# Mutating a minibinder against a putative quinol monooxygenase

The target is a putative quinol monooxygenase from Actinomyces massiliensis, or possibly one domain of it.

Target sequence: MITIVATFSIPEDNRERFIELAHRLAAGSRAEAGNASYRFVISREDAGVFAFIEEWADTAAVDSHNASEHFTALVPRMVELSDSAPVITQYEEV

Starting binder, 92 residues: NNVPVEAVVSDAQLAEFRRQLETLPVPESNPLGLEVLKELRDELYEVIDRIRREGRRLTPRERRQVERYVRALEVGLEALAPVVERARRAAQ

Predicted starting complex, target first:
């Protein structure tokens, strides 16, 4: 089980569009066989900070997700909407 | 501070983005990813062409705009690379 936390900082003018794309990304990601959980969340401390908290079965599931149509069609625009490089951190249970 | 375009993205990098997106085979299973990247490339080129026509440097806001497009293109090209490779092998 691989946990991914992907954090985005989004300027106010881009938030509505980012949220729309993020919901589509989450819906597509939850439909993947290797996905155990995919949550789109907003920071309680900063209204411009969003995260995806993701649980994937294994490395092959992560690779399949990164190559998926919903990833490749949505994530590049989501990165363009961000005011900084997204911070992506991966974890495994100990 | 205002910076020249080449401080953010080189002519070589721009040419590579153009070349990759023009010569990349469209994967039948993932045409929308390529379409989005072509849109992002065209938007980036429009910003750069405007700055060059005006003969000026990027403002801090424009620098951040160009940086966003470059990051988006890099992410998208990286994500598509294994999709294209898989499609090419399947066609053997």
């Amino acid at each position: 089980m691989i946990t991914i936390v992907a954090t985005f900082s989004i300027p106010e003018d881009n938030r509505e569009r980012f949220i729309e794309l993020a919901h589509r990304l989450a819906a597509g990601s939850r439909a993947e066989a290797g996905n155990a959980s995919y949550r789109f969340v907003i920071s309680r401390e900063d209204a411009g900070v969003f995260a995806f908290i993701e649980e994937w079965a294994d490395t092959a599931a992560v690779d399949s997700h990164n190559a998926s149509e919903h990833f490749t069609a949505l994530v590049p625009r989501m990165v363009e909407l961000s005011d900084s490089a997204p911070v992506i951190t991966q974890y495994e249970e100990v | 501070n205002n910076v020249p375009v080449e401080a953010v993205v080189s002519d070589a990098q721009l040419a590579e983005f153009r070349r990759q997106l023009e010569t990349l085979p469209v994967p039948e299973s993932n045409p929308l990813g390529l379409e989005v990247l072509k849109e992002l490339r065209d938007e980036l080129y429009e910003v750069i062409d405007r700055i060059r026509r005006e003969g000026r440097r990027l403002t801090p806001r424009e620098r951040r705009q160009v940086e966003r497009y470059v990051r988006a293109l890099e992410v998208g090209l990286e994500a598509l690379a294994p999709v294209v490779e898989r499609a090419r092998r399947a066609a053997q």

The site lies between target D63 and A85. It is mostly helical, mixing nonpolar residues (A67, F71, A73, P76, V79) with charged ones (E69, R77, E80), and ends in a loop. The binder meets it with helices 2 and 3 and a loop of its own.

Every structure and effect on binding here is computed by a predictive model, not measured. Each variant is compared with the parent sequence, meaning the best design up to that point.

## V36D

Binder V36, in helix 2, rests against target A73. What happens when it becomes aspartate?

Predicted affinity is far lower, and valine stays. D36 only grazes A73, and binder N30 loses its hydrogen bond to the target's A67 backbone. A carboxylate, which prefers water, is probably a poor partner for alanine's methyl group.

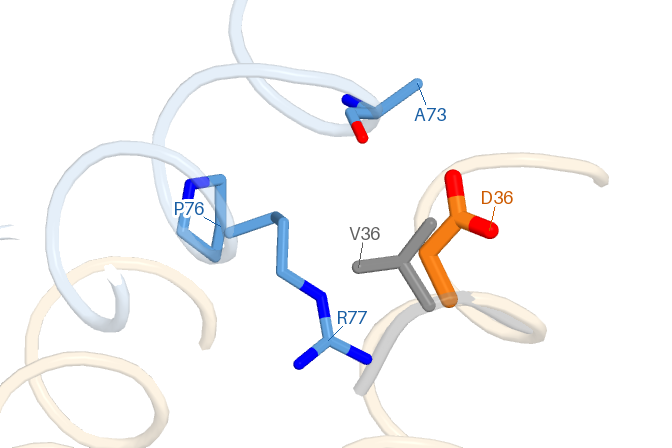
V36D, with the old side chain in gray, the new one in orange, and target A73, P76 and R77 in blue. Only one of the repeated predictions is pictured each time, with dashes for its possible hydrogen bonds; the description keeps to bonds found in a majority of the models.

## Y69D

In helix 3, binder Y69 lies against target E80. How does aspartate fare here?

The mutation is computed to be strongly unfavorable and is dropped. D69 brings its negative charge close to E80, which loses its salt bridge with binder R68. Repulsion between the acids likely contributes.

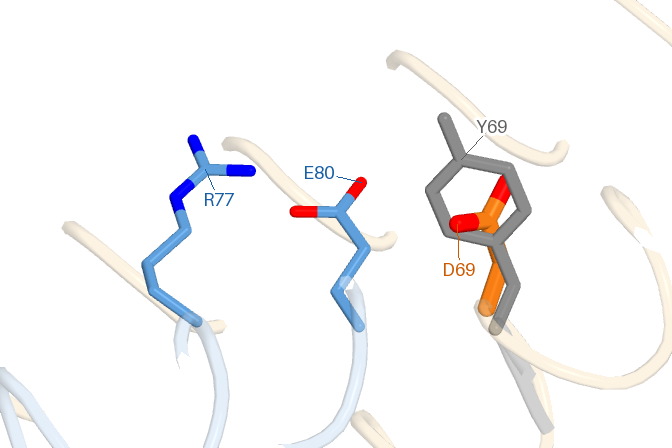
Y69D beside target R77 and E80.

## Y69K

What if lysine replaces the same binder tyrosine next to target E80?

Predicted affinity is about the same, so tyrosine remains. K69 lies along E80 and forms a salt bridge with it, but also nears the positive target R77. Attraction and repulsion may roughly cancel.

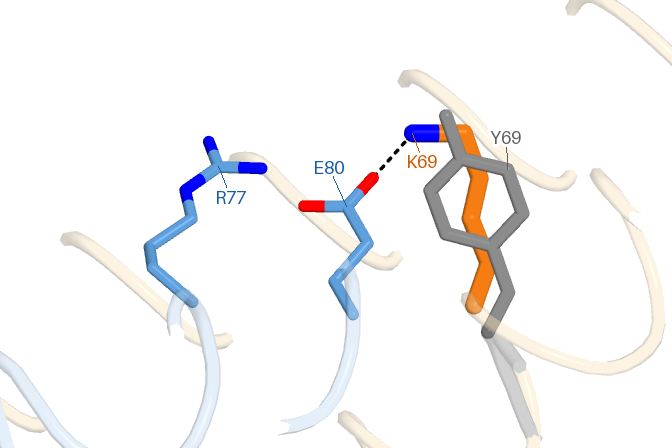
Y69K with target R77 and E80.

## R71Q

Binder R71, in helix 3, contacts target V79, S84 and A85. What does a neutral glutamine do?

The computed effect is negligible, and the parent sequence stands. Q71 still touches V79 and A85, while binder R68 picks up S84 and gives up its polar bonds to target E80. A charge at binder position 71 seems dispensable in this setting.

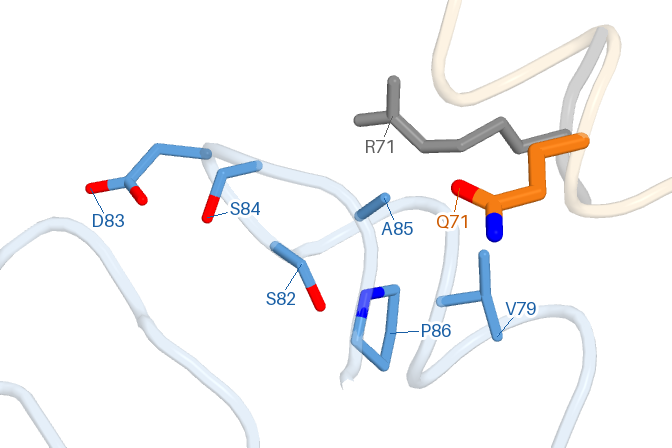
R71Q near target V79 and the stretch from S82 to P86.

## Y69R

How does arginine compare with binder Y69 as a neighbor for target E80?

Predicted affinity is lower, and the variant is set aside. R69 forms a salt bridge with E80 without lying against it as tyrosine and lysine do, and binder R68 loses its own bridge there. Opposite charge alone apparently cannot replace that close fit.

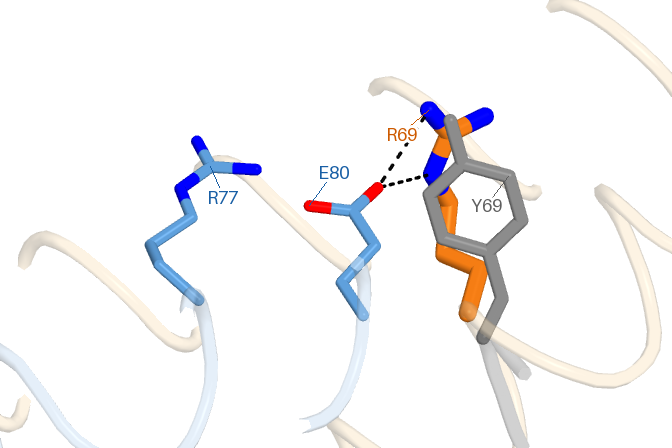
Y69R alongside target R77 and E80.

## S29A

Binder S29, in a loop, just brushes target E69. Does changing it to alanine matter?

Predicted affinity hardly moves, and serine is retained. A29 has no lasting contact with the target, and the missing hydroxyl probably contributes little.

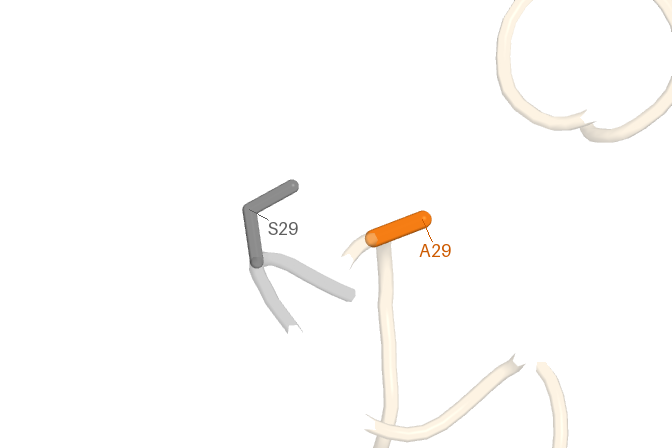
S29A, with no target residue near enough to draw.

## A79G

Binder A79, in helix 3, sits against the ring of target F71. What follows from a change to glycine?

This is computed to be unfavorable, so alanine stays. G79 loses F71 and only skims target N66, A67 and T72. The methyl group likely supplies useful nonpolar contact, and glycine may also loosen the helix.

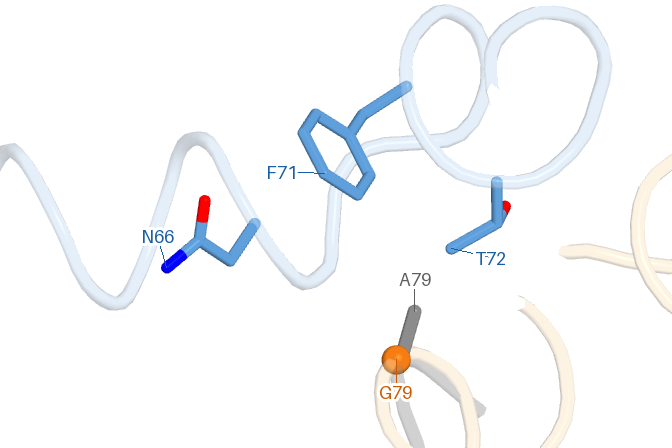
A79G among target N66, F71 and T72.

## L40K

From helix 2, binder L40 contacts target P76, R77 and E80. How does lysine do in its place?

Predicted affinity falls sharply, and the mutation is rejected. The binder cannot be placed reliably on the target, so there are no contacts to explain the result. One possibility is that this spot needs leucine's nonpolar bulk.

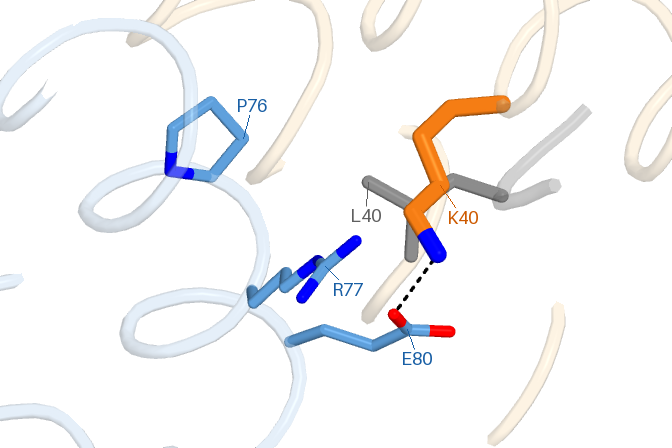
L40K with target P76, R77 and E80.

## L80N

Binder L80, in helix 3, leans on target T72. What is the effect of asparagine?

The variant has lower predicted affinity and is not kept. N80 still touches T72, and binder E39 even gains a salt bridge with target R77, so the contacts do not explain the decline. Reduced nonpolar surface may be responsible.

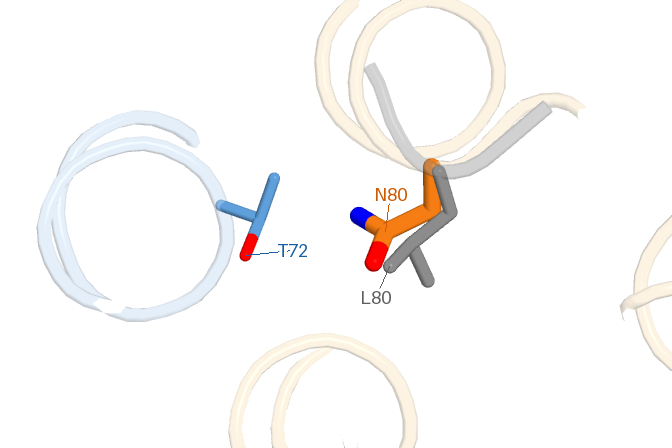
L80N next to target T72.

## R68A

Binder R68, in helix 3, lies against target E80, forms a salt bridge with it and hydrogen-bonds to its backbone. What happens on shortening it to alanine?

The mutation is computed to be favorable and joins the parent sequence. A68 still touches E80, and binder R71 gains a hydrogen bond to the backbone of target S82. A small side chain may let helix 3 settle against the target's loop, outweighing the lost polar bonds.

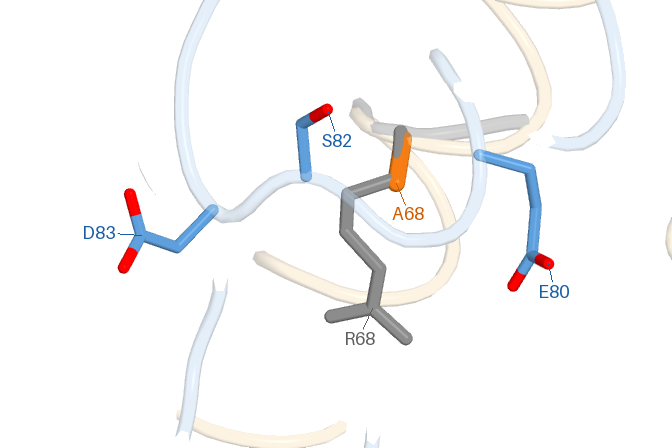
R68A near target E80, S82 and D83.

## L32E

Binder L32, in helix 2, touches target E69 and now also hydrogen-bonds to it through its own backbone. How does glutamate fare?

Predicted affinity is essentially unchanged, and leucine remains. E32 puts a like charge near E69 but preserves the backbone bond. That bond requires no particular side chain, which may explain the tolerance.

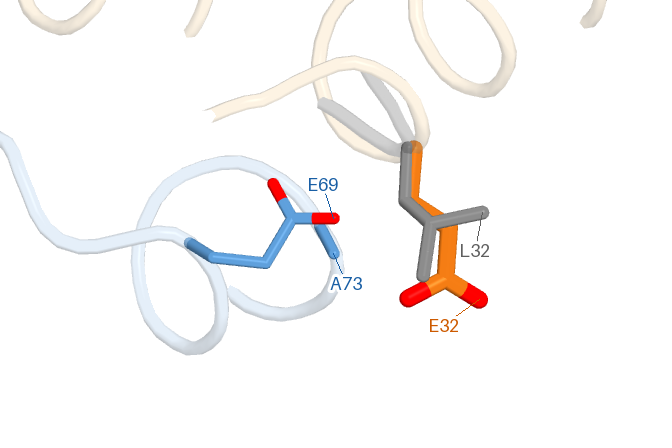
L32E beside target E69 and A73.

## L40R

What if arginine takes over from binder L40 against target P76, R77 and E80?

It is computed to be highly unfavorable and is discarded. R40 forms a salt bridge with E80 but sits close to the positive R77, which loses its bridge to binder E43. The backbone bond from binder L32 to target E69 also goes. The new ion pair apparently cannot make up for disturbing the arrangement around leucine.

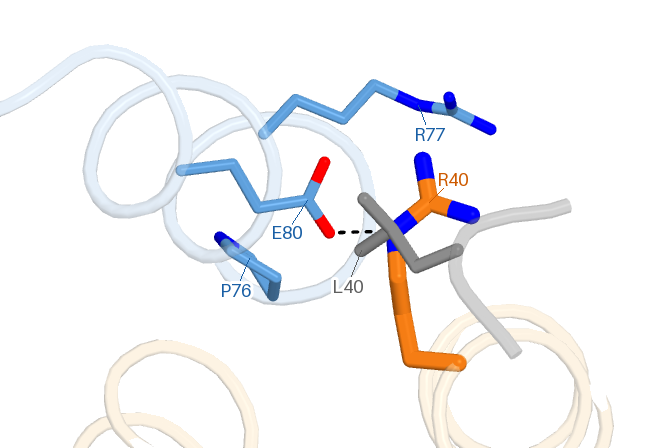
L40R facing target P76, R77 and E80.

## A68K

Binder A68 touches target E80. What does lysine do at this position?

Predicted affinity drops, so alanine is kept. K68 contacts target E80 and D83 without a salt bridge to either, and binder R71 loses its bond to target S82. That bond is also absent with arginine at binder position 68, suggesting that long, positive side chains interfere with it.

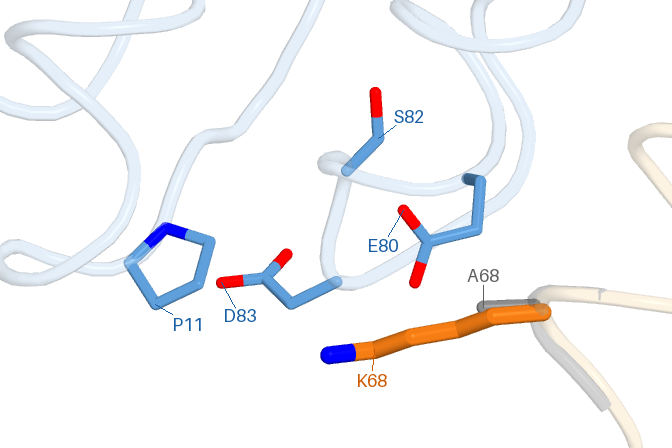
A68K with target P11, E80, S82 and D83.

## N30A

The binder's loop residue N30 touches target E69 and hydrogen-bonds to target T72 and the backbones of A67 and S68. What comes of replacing it with alanine?

The change is computed to be roughly neutral and is not adopted. A30 keeps only the E69 contact. The hydrogen bonds may offer little net gain, since water can satisfy the same groups.

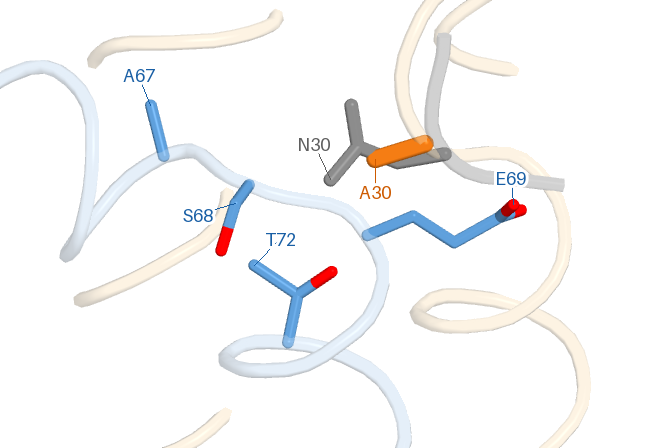
N30A near target A67, S68, E69 and T72.

## E43M

Binder E43, in helix 2, forms a salt bridge with target R77. How does methionine compare?

Predicted affinity is much lower, and glutamate stays. The binder sits differently on the target, with M43 against target P76 and E80. The salt bridge may help set the binder's orientation.

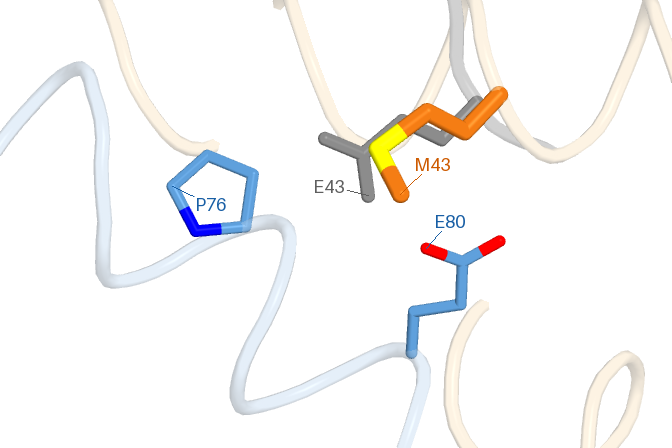
E43M near target P76 and E80, with the old binder superimposed on the new pose.

## L40A

What happens when binder L40, in contact with target P76, R77 and E80, becomes a small, uncharged alanine?

The computed effect is strongly unfavorable, leaving leucine in place. A40 scarcely reaches E80, and the links from binder E43 to target R77 and from binder L32's backbone to target E69 break. Since alanine, lysine and arginine all fare badly, both size and nonpolar character probably matter.

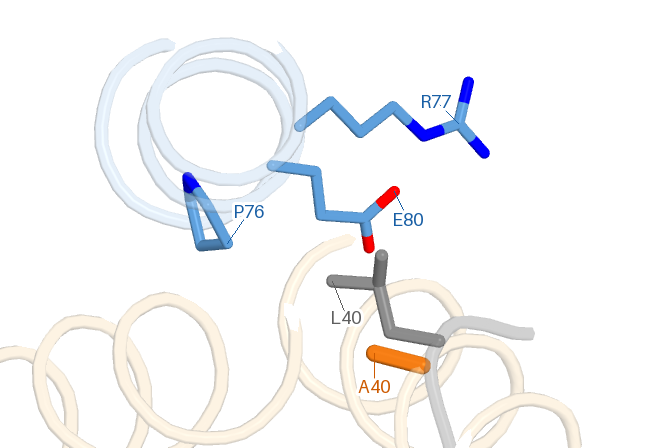
L40A opposite target P76, R77 and E80.

## P82F

Binder P82, in helix 3, makes no consistent contact with the target. What does phenylalanine do there?

Predicted affinity is higher, and this variant becomes the parent sequence. F82 lies against target D63, N66 and A67, and binder R86 now reaches A67 too, although binder N30 loses its bond to target S68. The ring likely helps by extending the interface, and removing proline may also steady the helix.

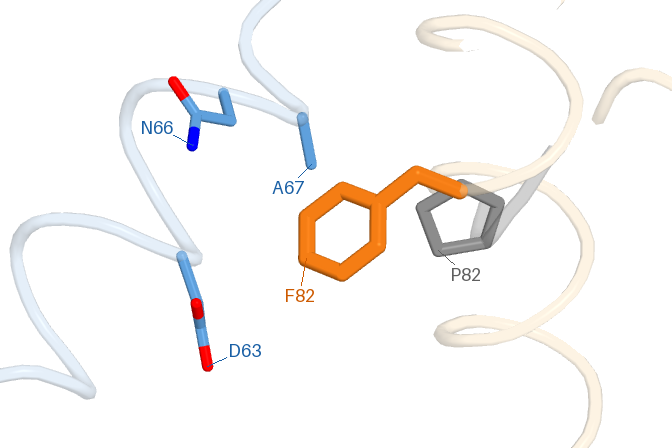
P82F beside target D63, N66 and A67.

## V36H

Binder V36 still rests on target A73. How does histidine fare?

Predicted affinity stays about level, and valine is retained. H36 hydrogen-bonds to the A73 backbone, which may compensate for the lost nonpolar contact.

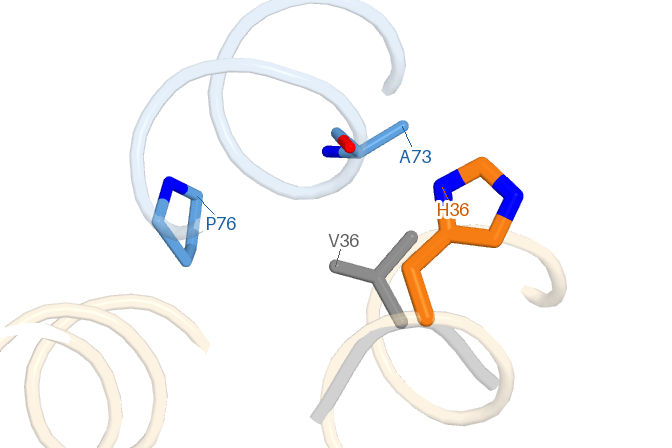
V36H with target A73 and P76.

## V36D alongside R68A and P82F

With A68 and F82 in the parent sequence, what happens when aspartate replaces binder V36 against target A73?

The mutation is computed to be unfavorable, though less severely than before, and is left out. D36 again makes only faint contact with A73, while target E69 loses its contact with binder N30 and its bond to the backbone of binder L32. Unlike histidine, aspartate seems to offer nothing in exchange for valine's fit.

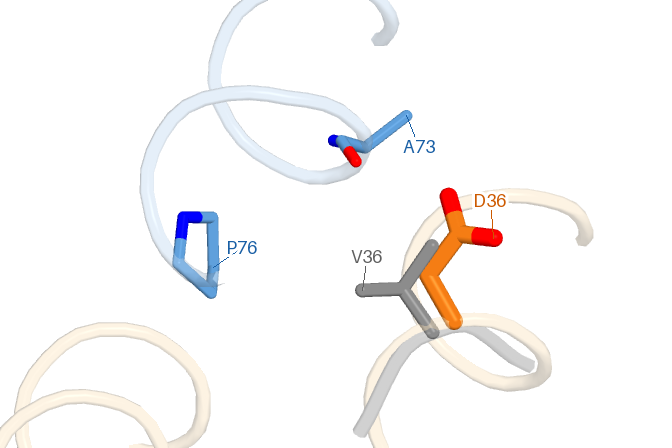
V36D near target A73 and P76.

## The resulting design

The best design carries R68A and P82F. Its predicted affinity is far higher than that of the starting binder, and its interface is modelled with confidence.

Final sequence: NNVPVEAVVSDAQLAEFRRQLETLPVPESNPLGLEVLKELRDELYEVIDRIRREGRRLTPRERRQVEAYVRALEVGLEALAFVVERARRAAQ

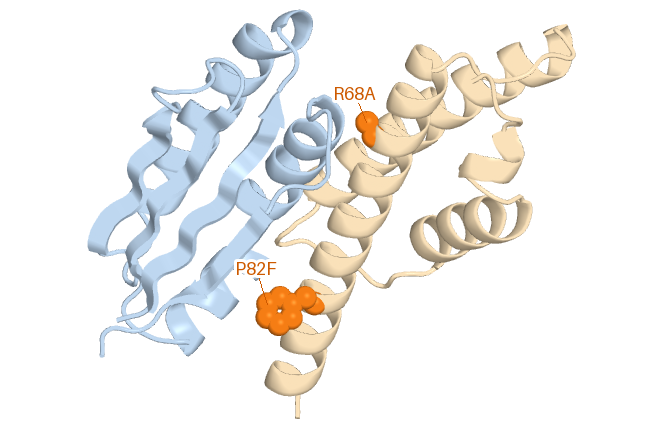
The final complex, with the target in pale blue, the binder in pale orange, and the side chains changed by R68A and P82F as orange spheres.

## What this target wants from a binder

In binder helix 2, the predictions favor a bulky, nonpolar leucine at position 40, against target P76, R77 and E80, and a glutamate at 43 to pair with target R77. Binder position 36 does best when it engages target A73, as either valine or histidine can.

In binder helix 3, they favor a small residue at 68 and one at 69 that lies along target E80, such as tyrosine or lysine. Farther on, they favor binder A79 against target F71, binder L80 against target T72, and a phenylalanine at binder position 82 covering target D63, N66 and A67. Binder positions 29, 30, 32 and 71 each tolerate the one substitution tried.

The predictions argue against aspartate at binder position 36 or 69, arginine at 69, long positive side chains at 68, and a positive or much smaller residue at 40. They also disfavor methionine at 43, glycine at 79 and asparagine at 80. Although target E80 is acidic, no variant that adds a positive charge beside it raises predicted affinity, so close fit appears to count for more there than a new salt bridge.